Designing a minibinder against a Brevundimonas tissue inhibitor of metalloproteinase

The binder covers a patch of beta strands and an adjoining loop on the target, a tissue inhibitor of metalloproteinase from Brevundimonas. This surface mixes valines and a tryptophan with several arginines and a glutamate. Every structure and binding outcome described here is a computational prediction, not a measurement.

Target sequence: MFQAAVLAISLGLAAPAGPACACTCLPPDPADQVDEADVIFVGRVERVVRVGQAGGRPISATVFRIERSLKGDVGTWTAVRHQSGDSSLCGMQFDRDREHVVFARRAEGRLYAQACSRDWLPLERYEAELIKLQTR

Starting binder, 88 residues: QGRRESEAFANLMARAGLRYAKDPADRRRFVEYYRASRAAIERGEDISDEFVEFFLEFADDNGIALSDLPDPDDDELAELDELIEEAA

At the outset, the binder's first helix lies against target Glu46, Val63, Arg65 and Trp77. Its third helix crosses target Val49 and reaches Arg47, Arg81 and Arg110, while the loop after it runs along target residues 74 to 79. Each step alters the template, meaning the best design so far, and all changes refer to binder residues.

Step 1. The Ser67Val variant's predicted affinity falls below the template's. Ser67, in the loop after the third helix, rests on target Val74 and Thr78 and forms backbone hydrogen bonds with Gly75 and Trp77. Valine keeps the packing but loses the bond to Trp77, and binder Ser6 loses its hydrogen bond to target Glu46. A branched side chain may fit this loop less comfortably.

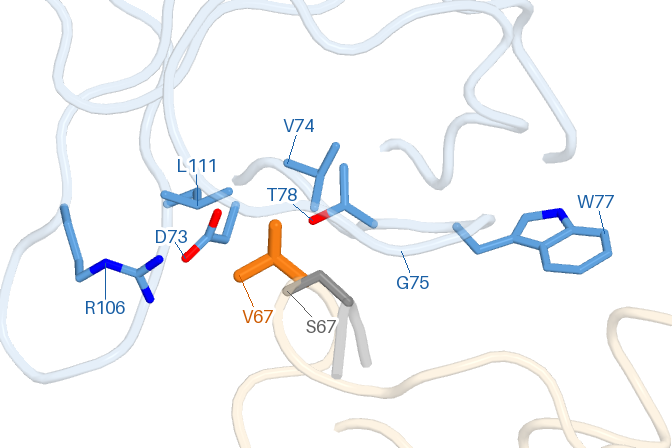
Ser67Val near target Val74, Gly75, Trp77 and Thr78, with the old side chain in gray, the new one in orange and target residues in blue. Dashes in these pictures mark polar contacts in a single prediction; the text follows the consensus of the predictions, so the two can differ.

Step 2. Under Asp49Pro/Glu53Phe/Leu56Phe, the modelled interface becomes much weaker. All three positions are in the third helix. In the template, Asp49 forms a salt bridge with target Arg47, Asp49 and Glu53 lie against target Val49, and Leu56 only grazes the strands. The variant has no reliable bound structure, so the lost charge, the proline and the added bulk all remain possible causes.

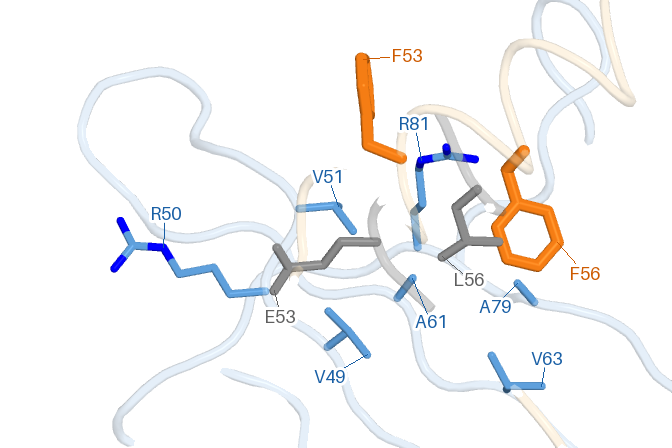
Glu53Phe and Leu56Phe near target Val49, Val51, Ala61 and Arg81.

Step 3. For binding to the target, Phe9Tyr is predicted to be very harmful. Phe9 projects from the first helix onto target Glu46, Val63 and Trp77. Tyrosine adds only a hydroxyl, yet the binder can no longer be placed with confidence. This largely nonpolar site probably has neither room nor a partner for a polar group.

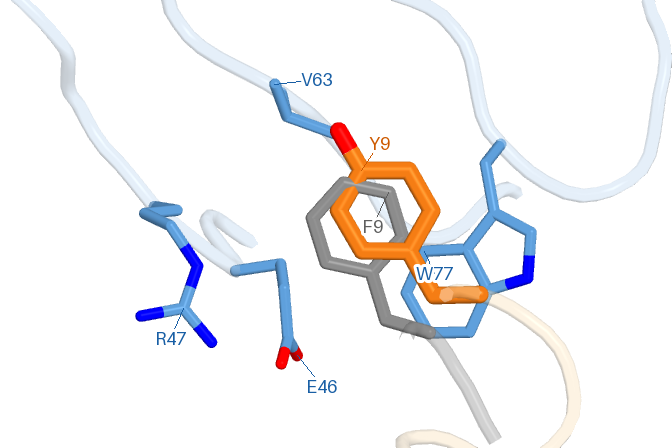
Phe9Tyr among target Glu46, Arg47, Val63 and Trp77.

Step 4. With Ser48Gly in place, the binder is expected to match the template. Both serine and glycine, in the loop before the third helix, only brush target Arg47, so this side chain appears to contribute little. The template keeps its serine.

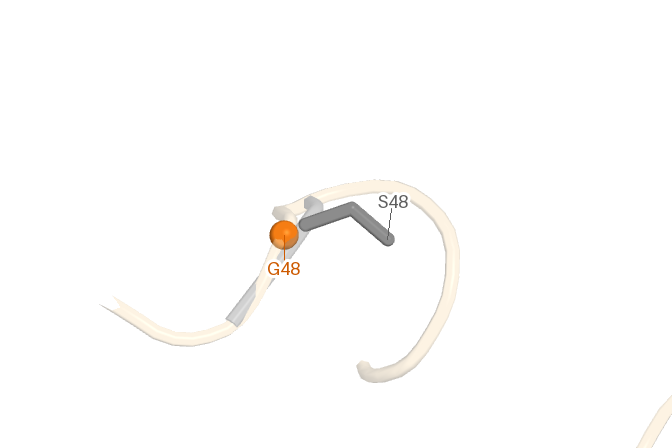
Ser48Gly, with no target residue near enough to be drawn.

Step 5. Phe9Glu/Asp49His/Leu66Val is predicted to reduce affinity sharply. The changes put a charge where Phe9 meets target Val63 and Trp77, remove the acid that pairs with target Arg47, and shorten the loop residue lying on target Trp77, Thr78 and Ala79. No dependable complex emerges. Glu9 is a plausible cause after step 3, but the effects cannot be separated.

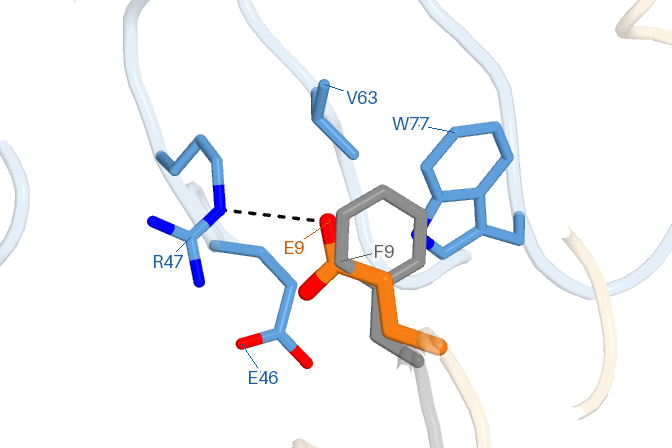
Phe9Glu near target Glu46, Arg47, Val63 and Trp77.

Step 6. Leu66Glu sends computed binding far below the template's. Leucine covers target Trp77, Thr78 and Ala79. Glutamate stays on Thr78 but leaves the other two, meeting target Leu111 and forming a salt bridge with Arg106. Binder Asp49 and Ser67 also lose packing. The new ion pair apparently cannot repay the loss of hydrophobic contact.

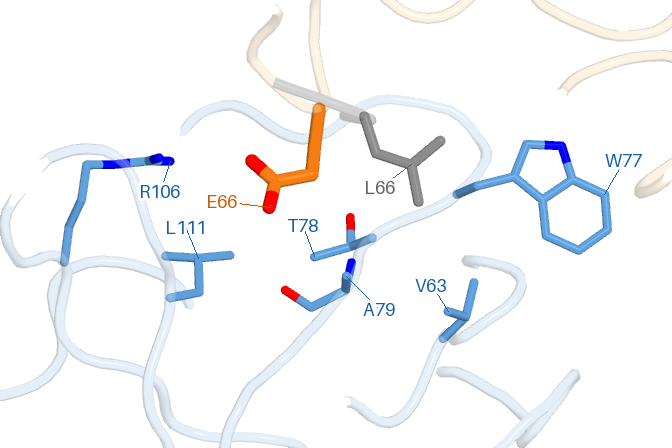
Leu66Glu with target Trp77, Thr78, Ala79, Arg106 and Leu111.

Step 7. The Glu5Leu/Ile47Pro/Glu53Leu variant's predicted affinity stays level with the template's. In the first helix, Leu5 lies against target Arg65 as glutamate does. Pro47, in the loop before the third helix, preserves the backbone hydrogen bond to target Arg47. Leu53 extends its packing from target Val49 to Val51, and binder Phe9 gains contact with target Arg47. The extra nonpolar contact brings no net benefit, and the changes are not kept.

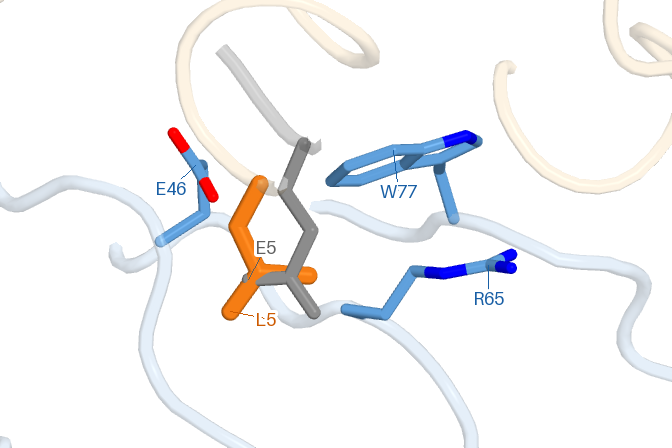
Glu5Leu near target Glu46, Arg65 and Trp77.

Step 8. Under Ser6Leu, the interface is expected to weaken. Ser6, in the first helix, hydrogen bonds to target Glu46, whereas leucine only skims Glu46 and Arg47. A larger, nonpolar side chain may be a poor match for these charged neighbours.

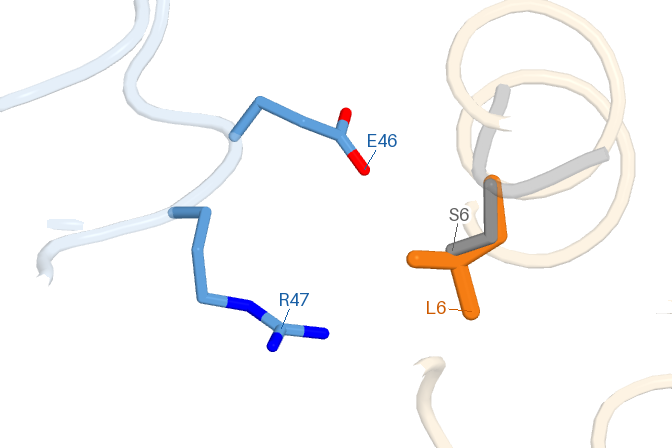
Ser6Leu beside target Glu46 and Arg47.

Step 9. Glu5Arg/Leu12Ile/Leu56Tyr is computed to be highly damaging to binding. It places a positive charge by target Arg65, reshapes the first-helix residue resting on target Trp77, and puts a large ring where Leu56 faces the strands. Repulsion or crowding could be responsible, but without a trustworthy bound model neither can be confirmed.

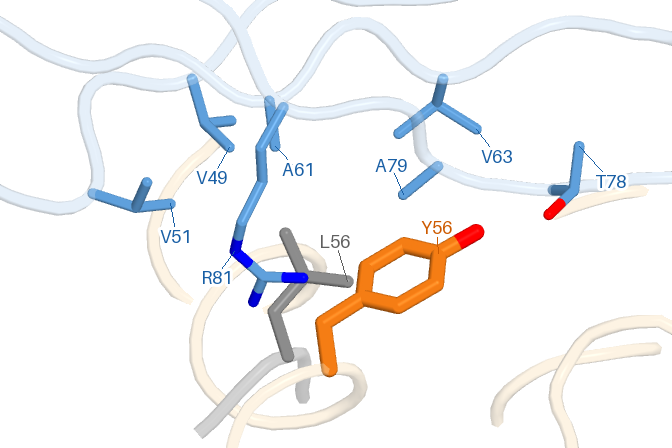
Leu56Tyr facing target Val49, Val51, Ala61, Ala79 and Arg81.

Step 10. With Ile47Thr in place, the binder is predicted to outperform the template. Isoleucine holds target Arg47 through a backbone hydrogen bond. Threonine keeps this and adds a side-chain hydrogen bond to the same arginine, which probably explains the gain. Binder Phe9 also settles against that arginine. Binder Ser6 loses its bond to target Glu46, so that bond seems dispensable. This variant becomes the template.

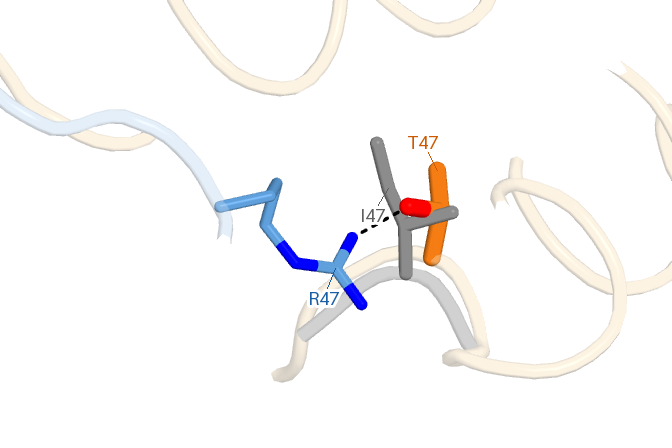
Ile47Thr beside target Arg47.

Step 11. Ser6Glu/Leu66Arg/Asp71Glu is predicted to lower affinity greatly. Glu6 pairs with target Arg47 but sits near the like charge of target Glu46, and binder Thr47 loses its side-chain hydrogen bond. Arg66 gives up the leucine's packing and approaches the positive target Arg81. Loop position 71 stays marginal, near target Thr76. The charge at 66 is a likely contributor, as in step 6, though it is not isolated here.

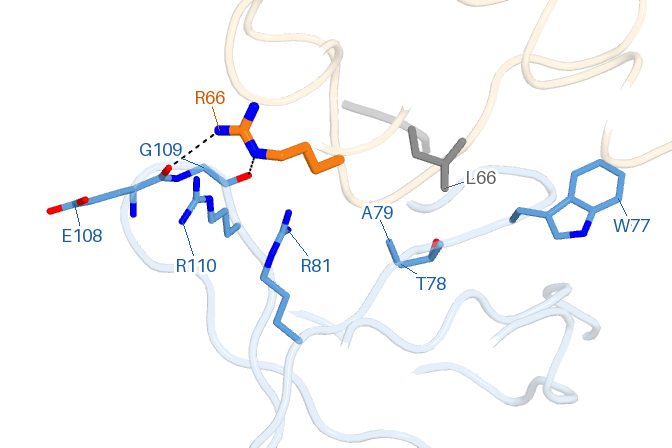
Leu66Arg near target Trp77, Thr78, Ala79, Arg81 and Arg110.

Step 12. Val52His leaves modelled binding far below the template's. Val52, in the third helix, sits on target Val49. Histidine touches both target Val49 and Arg47, while binder Phe9 loses contact with that arginine. The larger, polar ring probably crowds a spot suited to a small hydrophobic residue.

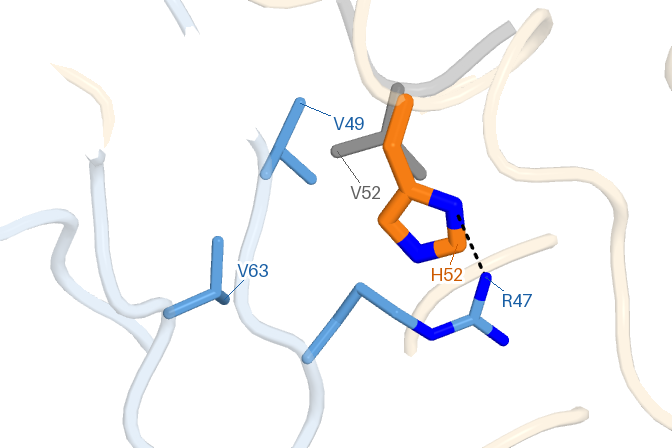
Val52His near target Arg47, Val49 and Val63.

Step 13. The Leu66Phe variant's predicted affinity sinks below the template's. The ring keeps target Trp77 and Ala79 but trades Thr78 for Val63. Elsewhere, binder Ala8 reaches target Trp77, and binder Asp46 loses its salt bridge with target Arg47. Shape seems to matter here as well as hydrophobicity.

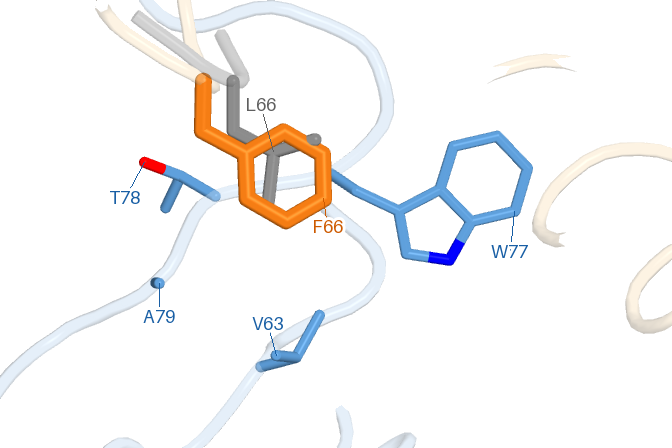
Leu66Phe against target Val63, Trp77, Thr78 and Ala79.

Step 14. Under Gln1Gly, the modelled interface becomes stronger. The N-terminal glutamine has no lasting contact, whereas glycine makes a backbone hydrogen bond to target Glu46. Binder Ser48 also gains a backbone bond to target Arg47. Removing the side chain may let the chain end come closer. The change joins Ile47Thr in the template.

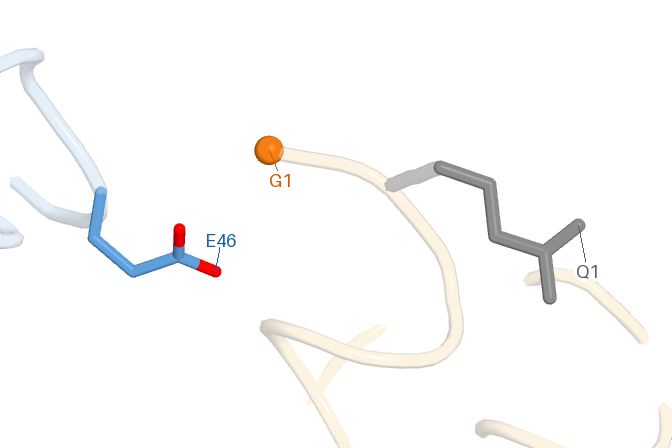
Gln1Gly near target Glu46, with the old binder overlaid on the new pose.

Step 15. For binding, Asp46Ser/Thr47Val/Leu66Phe is predicted to be harmful. Serine drops the loop aspartate's salt bridge with target Arg47, along with its unfavourable closeness to target Glu46. Valine resembles threonine in shape but has no hydroxyl, leaving only the backbone bond to that arginine. Phe66 covers the same residues as leucine, and binder Gly1 loses its hydrogen bond. Since phenylalanine alone does poorly in step 13, the share due to the looser hold on target Arg47 is unclear.

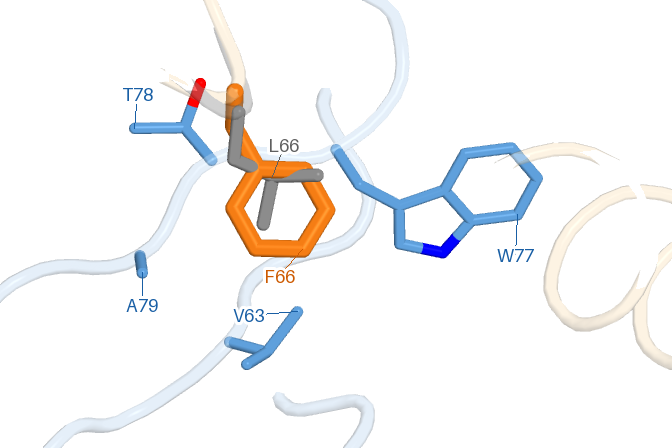
Leu66Phe near target Val63, Trp77, Thr78 and Ala79.

Step 16. With Glu5Asp in place, the binder's predicted affinity matches the template's. Glutamate rests on target Arg65. The shorter aspartate forms a salt bridge with it and touches target Trp77, but also comes near the like charge of target Glu46. Binder Ser48 and Ser67 lose their backbone bonds to target Arg47 and Trp77, respectively. Gains and losses appear to cancel, and the template stays as it is.

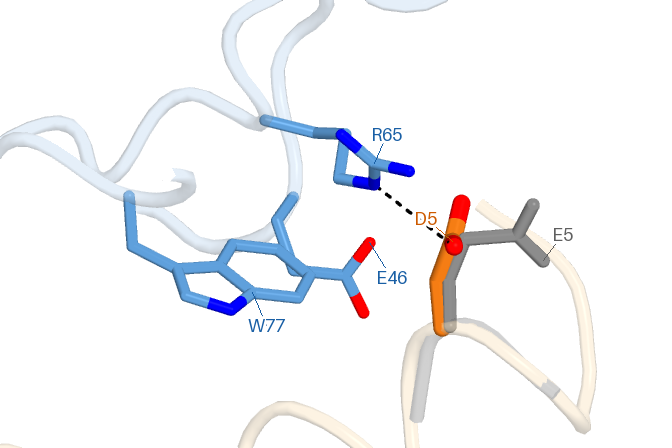
Glu5Asp among target Glu46, Arg65 and Trp77.

Step 17. Glu5Asp/Glu53Arg/Ala65Asp is predicted to enhance affinity over the template. Asp5 makes the same contacts as in step 16, and the same backbone bonds are lost. Arg53 keeps the packing on target Val49 and adds a hydrogen bond to the backbone of target Arg50. Loop residue Ala65 has no stable contact, whereas aspartate there forms a salt bridge with target Arg106. Because Glu5Asp alone is neutral, the gain probably comes from one or both of the other changes. All three are kept.

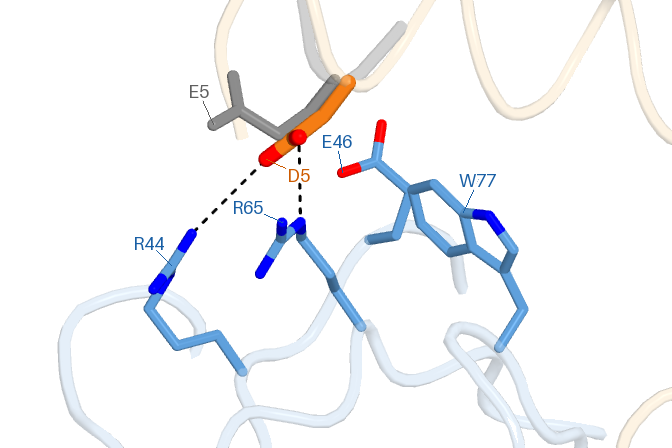
Glu5Asp near target Arg44, Glu46, Arg65 and Trp77.

The best design overall carries Gln1Gly/Glu5Asp/Ile47Thr/Glu53Arg/Ala65Asp. It is predicted to bind far better than the starting binder, with a confidently modelled interface.

Final binder: GGRRDSEAFANLMARAGLRYAKDPADRRRFVEYYRASRAAIERGEDTSDEFVRFFLEFADDNGIDLSDLPDPDDDELAELDELIEEAA

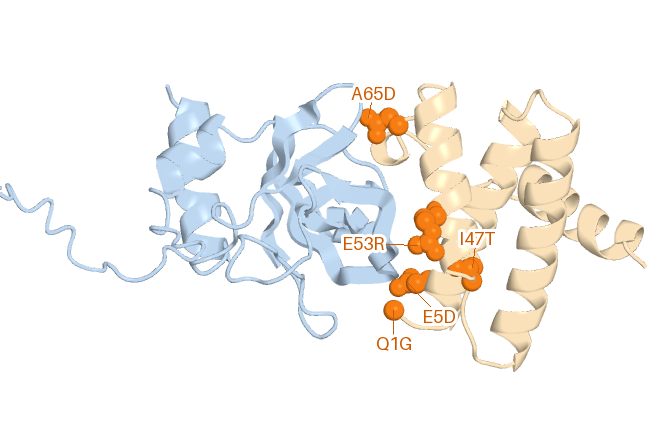
The final complex, with the target in pale blue, the binder in pale orange and side chains that differ from the start as orange spheres.

The predictions favor a closely fitted hydrophobic centre. Binder Phe9, Leu12 and Leu66 gather around target Trp77, and binder Val52 sits on target Val49. Phenylalanine suits position 9, leucine suits 66, and a small nonpolar residue suits 52. The models argue against a polar group at 9, a charge or aromatic ring at 66, and histidine at 52. Large rings at 56 appear only in poorly performing combinations, so they are suspect but untested alone.

Around that centre, the predictions favor polar partners for the target's arginines. Binder Asp46, Thr47 and Asp49 surround target Arg47, with the best evidence supporting the hydroxyl at 47. Binder Asp60 pairs with target Arg81 and Arg110, binder Asp65 with target Arg106, and binder Arg53 reaches the backbone of target Arg50. Glycine is preferred at binder position 1, and serine over the nonpolar residues tried at 6 and 67. New salt bridges look most promising where they leave the hydrophobic packing intact.